# Varying a minibinder against mercuric reductase

Target, mercuric reductase from Pseudomonadota: MQEHHETEGREIGTKGLLDLCLACPHRHHLDGRLISAGKVIIATGTRPAVPAIPGVAQVPYLTSTTALELEELPKSLLVLGGGYVGVELAQTLARAGVKVTLIFRSRLLPEAEPEIGAALEGYLEAEGVQIASGVSYQAIRHVHGRIELDVEHAGRSVTLAAEQVLVTTGRAPNVEGLGLAELGIETTPNGGIKVDDRLRTTRAGFYAAGDVTGRDQFVYMAAYGAKLAAKNALNGDSLVYSNRAMPAVVFSDPQVGSVGLTEAQARAAGFQVRTSIVTLDHVPRALAARDTRGLIKLVADGRTRELLGAHILAPEGADSIQTAAIAIRCGLTIDDLAESIFPYLTTVEGLKLAAQTFDKDVSKLSCCAG

Starting binder: MSFRDRFMTFLLLEALLMLFEKNPEMKKGTEETRKEPRKFFMKLLKKLRKLHKKYGDGPEDAAAITRDFNEFFDKQ

Modelled complex:
Amino acid sequence: MQEHHETEGREIGTKGLLDLCLACPHRHHLDGRLISAGKVIIATGTRPAVPAIPGVAQVPYLTSTTALELEELPKSLLVLGGGYVGVELAQTLARAGVKVTLIFRSRLLPEAEPEIGAALEGYLEAEGVQIASGVSYQAIRHVHGRIELDVEHAGRSVTLAAEQVLVTTGRAPNVEGLGLAELGIETTPNGGIKVDDRLRTTRAGFYAAGDVTGRDQFVYMAAYGAKLAAKNALNGDSLVYSNRAMPAVVFSDPQVGSVGLTEAQARAAGFQVRTSIVTLDHVPRALAARDTRGLIKLVADGRTRELLGAHILAPEGADSIQTAAIAIRCGLTIDDLAESIFPYLTTVEGLKLAAQTFDKDVSKLSCCAG
Amino acid sequence: MSFRDRFMTFLLLEALLMLFEKNPEMKKGTEETRKEPRKFFMKLLKKLRKLHKKYGDGPEDAAAITRDFNEFFDKQ
């Protein structure tokens, strides 16, 4: 948080709190300091959250940071959490020779399309990652040099064991000591600083950006948010924050790339939803590379045919998602994608193929049958 | 996950992929390297820690770290 700046909340080299030095100074209590500023941007980030598992306070658990500071790898490891942190570390450490059990309460990548999470789970199992899905945590202990984790699944109690445990199950916003209540700055139920679509807090002159809001916790989105908040603070709050075309990646092998709405989100938003799924064994590049793990799913508005979402599981899938992100940003339809020129023998060509083969349900082909 | 931690995890996974799946020349690593993958991984991890101390932990440092890491990796 303590970046040295001489002028109005510049983003260069800043960490945590940004201060805008405008002509209207105010006195505030931030981090135990009294400061004077015309506008304030809060960007204090998040920290790892400790899960509420009985016994966890007595267990020497790893975080993503301390796992990367080990002097030697354990022979076995429990990884708690099926989000991107858990997936990336579980696969990496398993390929490094650790016997990994990946454990999660709901499904793998619960914010992703179900087809993507299910396929990736199968690929992880096929390479030797043990999966314990749909569990509830009951207790954890460190006994005789190993970790024992008691879980319940479908009414049955099971003890999972390993030399060490890696916790990846959450983030807590860094909001303590900022005097938010005294300032009238509200937080969300998850503890993040509540902001509107212009990144304004509930207190005039105060903005928040990045992980501290609980939104879109990626480095590039924190940079985007901080820049937008600074421009609004200087220029009358004219800019609107949007994550509609925000690409998200999981750096597994194969990679996950997603942008826009899932099918479930589109239905919940009231769209007449159409989808297309193409597995990579239909993509010539994947066949030539002899690696057909993955799928491409598109979500479209059935009425307007506008692309609402794109979801990719593929080798180098992070590269291909950016084409879909631009398409969504520009309001393109699945017809626009199907008619676009794509280079042959690329993974991204699969987006065109998915757009061309939209809604391949046999029952729906009766209206368009040849 | 911080940029540093995610970047290191990504480079380590990519290095393992290159060693065993995408680069047949890297399949020629010593039998000891292939039979002791945890020790080999620790060698890569310790190098990445040193490179982060040398250059820094931000996205602006990623290219320099990657170049030096690749040079180190290619000699293994």

Every structure and outcome here is a computed prediction; nothing has been measured.

## 1. M42W and P59W

How does the M42W, P59W candidate bind compared with the starting design?

It is predicted to bind far more weakly. In the binder's second helix, M42 lies against target loop residues E71, E72 and L73. Tryptophan hydrogen-bonds to the target backbone at L70 and E71, but binder K46 and R49 lose their salt bridges to target E71, so the bulky ring may disturb its neighbours. Position 59 makes no lasting target contact either way, though an indirect effect is possible. Neither change is kept.

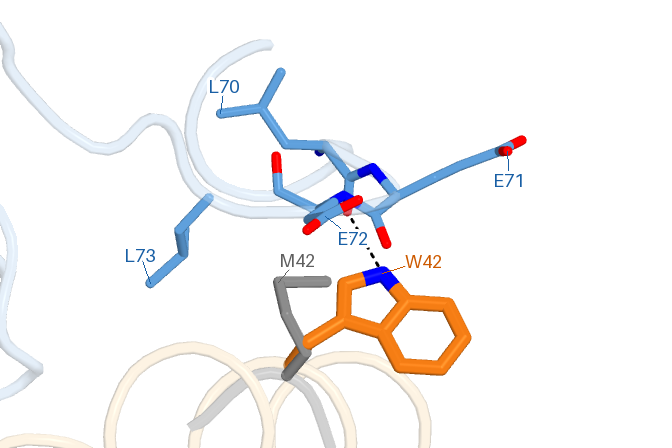
M42W beside target L70, E71, E72 and L73, with the old side chain gray, the new one orange and target residues blue. Each close-up shows one of several predicted models, with close polar atoms joined by dashes; only those that persist from model to model count as bonds in the text.

## 2. M1V and R6N

Suppose someone swaps in M1V and R6N. Is that an upgrade?

No, a predicted downgrade. Binder M1 touches target S64, Y84, V85 and L89, whereas valine retains only V85. In the binder's first helix, R6 forms a salt bridge with target E88, hydrogen-bonds to the V249 backbone and rests against Y84 and F251. Asparagine merely grazes E88. Both replacements seem too short, although their effects cannot be separated. The starting design stays.

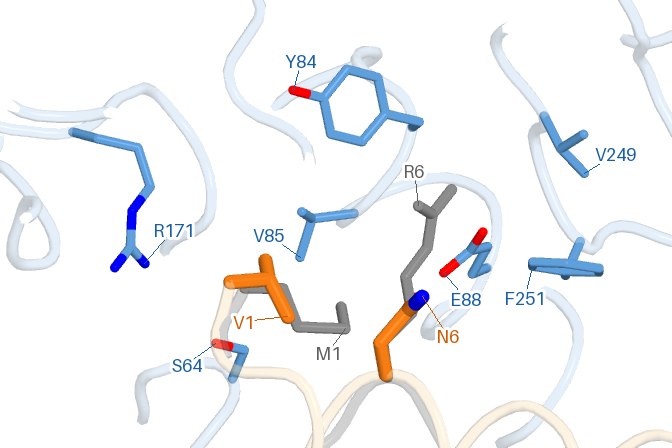
M1V and R6N among target S64, Y84, V85, E88, V249 and F251.

## 3. F10E and L17F

Would ordering F10E with L17F give me a better binder?

No, the prediction is a worse binder. These first-helix positions keep their partners: 10 still meets target F251, and 17 still meets target D253. The contacts alone do not explain the decline. Plausibly, a carboxylate suits an aromatic neighbour poorly, as does a phenyl ring beside an acid. Both changes are dropped.

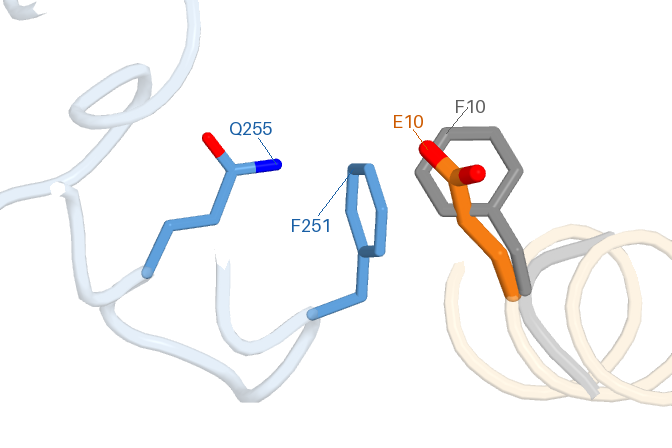
F10E with target F251 and Q255.

## 4. D5N and L16K

How does a candidate carrying D5N and L16K compare with the best design so far?

It is modelled to bind more tightly, and both changes carry forward. Binder N5 preserves the aspartate's hydrogen bond to target T65 and its contact with L68. Further along the first helix, K16 still touches target R95 but gives up A96, while binder L13 gains target Q91. These small shifts offer no clear cause. Shedding negative charge near the target's acidic stretch around E69 may help, but neither change is tested alone.

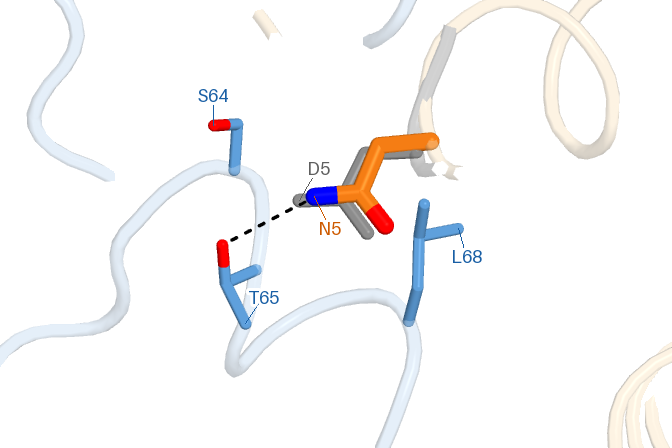
D5N with target S64, T65 and L68.

## 5. F3M and R6K

Suppose F3M and R6K go in next. Is that an upgrade for binding?

No, a large computed downgrade, so neither stays. Position 3 only brushes the target before and after. Lysine keeps the charge of binder R6 but loses its links to target E88, V249, Y84 and F251. The binder shifts, and its M1 and N5 lose their hydrogen bonds to target Y84 and T65. This suggests that arginine's flat, hydrogen-bonding guanidinium group matters beyond its charge, though F3M may contribute.

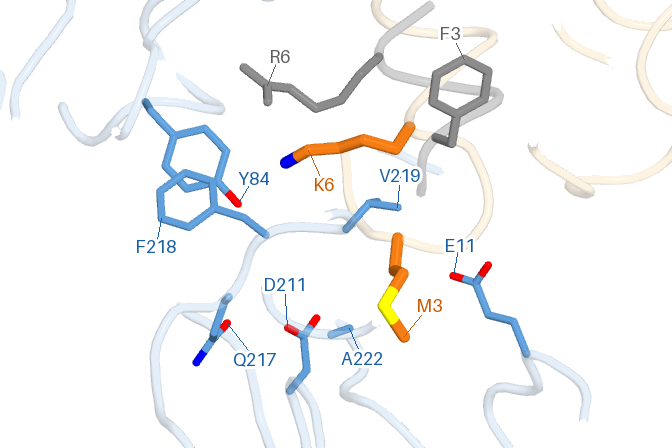
R6K and F3M near target Y84, D211, F218 and V219.

## 6. R38N and R49K

Would ordering R38N with R49K improve on the binder I have now?

No, it is expected to be a worse binder. Both arginines extend from the binder's second helix. R38 hydrogen-bonds to the target's L73 backbone and lies along L73, K75, G97 and V98; asparagine keeps only the main-chain bond to target A96. Binder R49 bonds to the backbone of target L68, E69 and L70 and pairs with E71, whereas lysine scarcely reaches that segment. Either loss could account for the result, and both arginines remain.

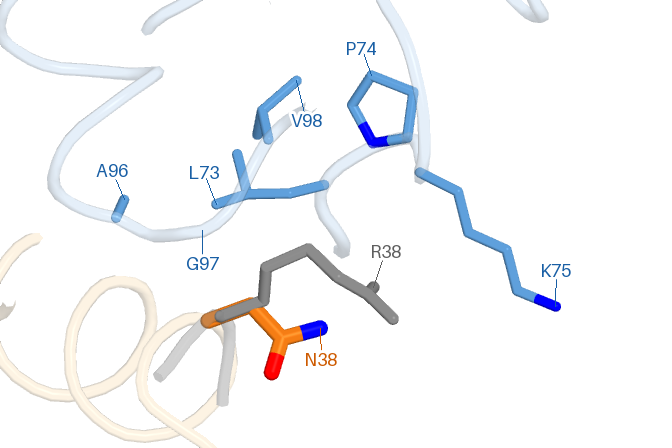
R38N with target L73, K75, A96, G97 and V98.

## 7. R6W

How does R6W alone bind relative to the best design so far?

Its predicted binding is weaker. Tryptophan still leans on target F251 but loses the Y84 contact, the E88 salt bridge and the hydrogen bond to V249. This single change isolates binder position 6 and suggests that a broad, flat ring cannot replace arginine's polar interactions. R6 is retained.

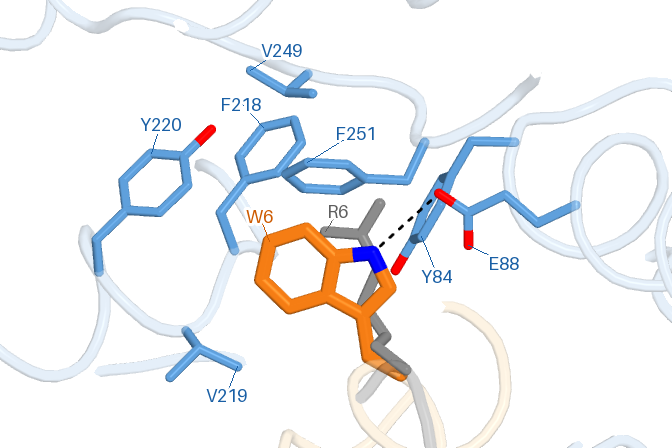
R6W among target Y84, E88, V249 and F251.

## 8. R38Y

Would swapping in R38Y be an upgrade?

No, it is modelled as a steep downgrade. Tyrosine makes only glancing contact with target L73 and A96, without the arginine's hydrogen bonds or its reach to K75, G97 and V98. Taken with the asparagine candidate, this suggests that these target loops prefer a long, flexible side chain at binder position 38. The change is discarded.

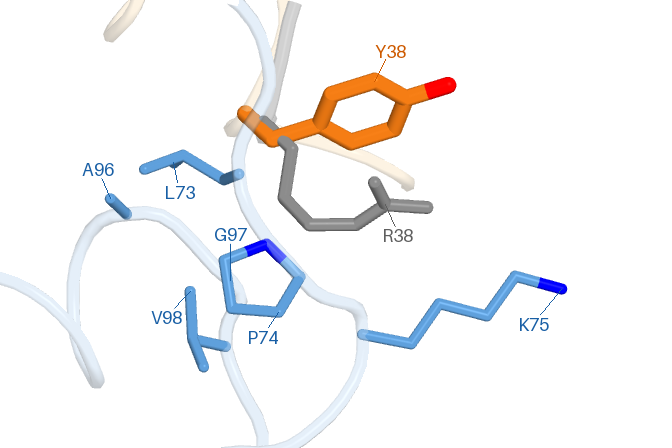
R38Y beside target L73, K75, A96, G97 and V98.

## 9. F41N and R49M

Would I get a better binder by ordering F41N with R49M?

No, a far worse one is predicted. Binder F41 sits on a hydrophobic patch formed by target L73, T92, L93 and A96. The small, polar asparagine leaves it and bonds to the target's R95 backbone. Binder M49 touches target L68 but cannot supply arginine's hydrogen bonds or salt bridge. The binder also shifts and loses first-helix contacts, perhaps because both second-helix anchors weaken together. Neither change is adopted.

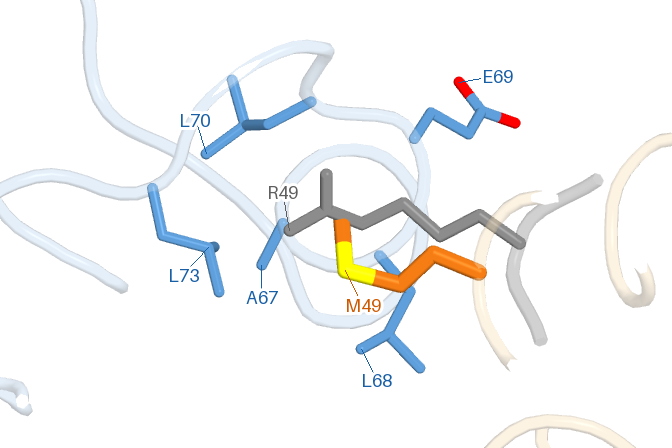
R49M near target L68, E69 and L70, with the old binder laid onto the new pose.

## 10. R49P

How does the R49P candidate bind compared with the best design so far?

It is computed to bind much more weakly. Proline makes no stable target contact, forfeiting the backbone bonds to target L68, E69 and L70 and the E71 salt bridge. Lacking an amide hydrogen, it may also distort the binder's second helix. R49 stays.

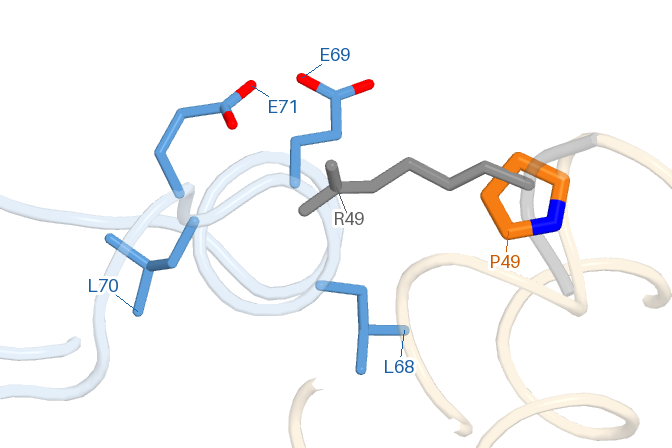
R49P with target L68, E69, L70 and E71.

## 11. P37R

Suppose someone introduces P37R. Is that an upgrade?

Yes, a predicted upgrade, and it carries forward. In the binder's second helix, P37 touches only target G97. Arginine keeps that contact, adds A96 and hydrogen-bonds to the target's R95 backbone. Binder R34 also gains target G97, although binder R38 loses its bond to target L73. The likely benefit is a long hydrogen-bond donor reaching an exposed carbonyl at the end of a target helix.

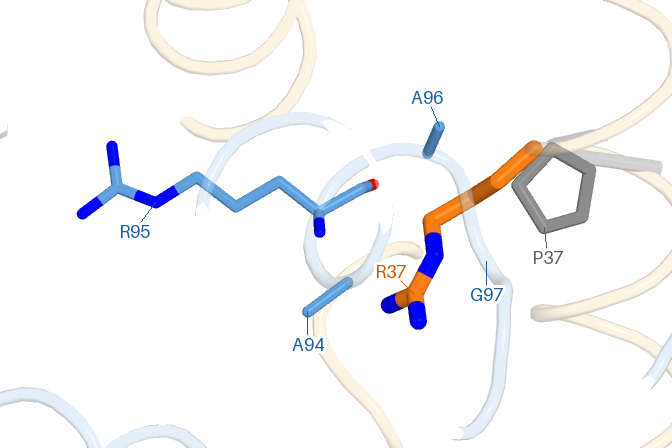
P37R with target A94, R95, A96 and G97.

## 12. F41Y and F73L

Would ordering F41Y with F73L give me a better binder than I have now?

No, an equivalent binder is expected. Tyrosine keeps target A96 but loses phenylalanine's contacts with target L73, T92 and L93. Binder position 73, in the third helix, has no persistent target contact in either form. A new salt bridge from binder R4 to target E69 may offset the losses, though the contacts do not settle this. The best design so far is unchanged.

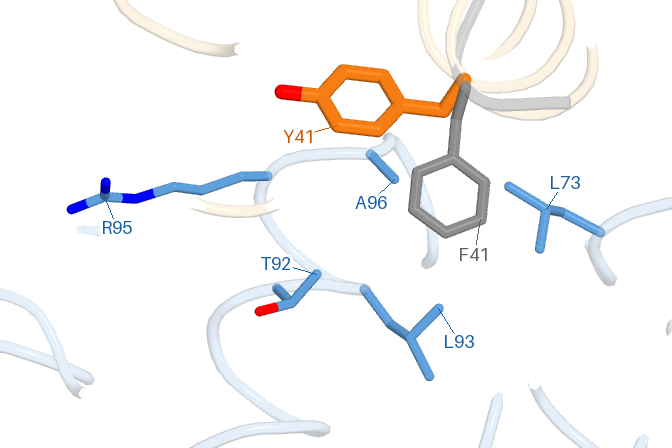
F41Y among target L73, T92, L93, R95 and A96.

## 13. K16L and L17K

How does binding with K16L and L17K compare with the best design so far?

It is predicted to be tighter, and both changes are kept. Leucine returns to binder position 16, touching target T92 as well as R95 and A96 and removing a positive charge beside R95. Binder K17 trades leucine's contact with target R95 for contact with D253 and a salt bridge to E316. The lysine's charge thus moves toward acidic neighbours, a plausible advantage, although neither change can claim the credit alone.

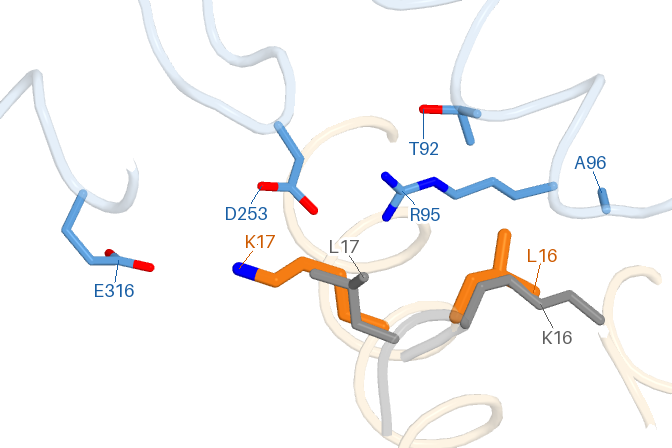
K16L and L17K with target T92, R95, A96, D253 and E316.

## 14. L13F

Suppose L13F is swapped in. Does that upgrade binding?

No, the prediction is more of a wash. Binder L13 contacts target T92, R95 and S252. Phenylalanine adds target Q91 and D253, while binder T9 loses touch with target E88. The added neighbours are polar, so the ring may gain little from them. L13 stays.

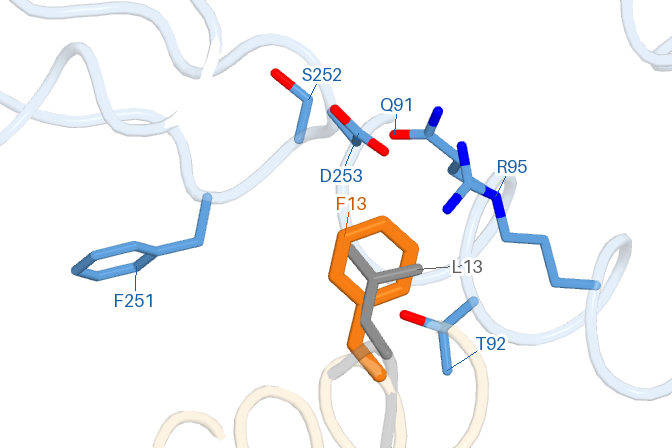
L13F among target Q91, T92, R95, S252 and D253.

## The best design and what the target wants

Candidate 13 is the best overall. It differs from the start by D5N, L17K and P37R, and is predicted to bind far better, with a confidently modelled interface.

Its sequence: MSFRNRFMTFLLLEALKMLFEKNPEMKKGTEETRKERRKFFMKLLKKLRKLHKKYGDGPEDAAAITRDFNEFFDKQ

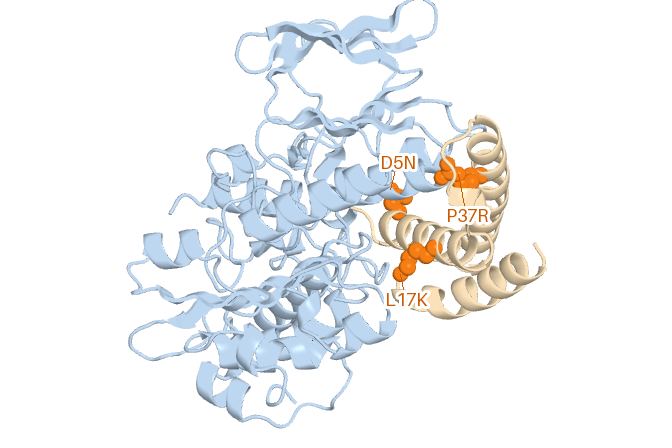
The final complex, with the target pale blue, the binder pale orange and the D5N, L17K and P37R side chains as orange spheres.

The predictions favor arginine at binder positions 6, 37, 38 and 49, each supported by a single-change candidate. All reach the target's backbone, and R6 and R49 also pair with target E88 and E71, respectively.

Evidence elsewhere comes mostly from paired changes and is less certain. It favors hydrophobic binder residues: M1 by target V85, F10 by F251, L16 and F41 around T92 and A96, and M42 along E71 to L73. Leucine or phenylalanine serves at binder position 13, and tyrosine appears tolerable at 41. The preferred polar partners are a neutral binder N5 for target T65 and a positive binder K17 for target D253 and E316.

The predictions argue against replacing the anchoring arginines, even with lysine, and particularly against tyrosine at 38 or proline at 49. Candidates with a short side chain at binder position 1, an acid at 10, a small polar residue at 41 or a bulky ring at 42 also fare worse in the models.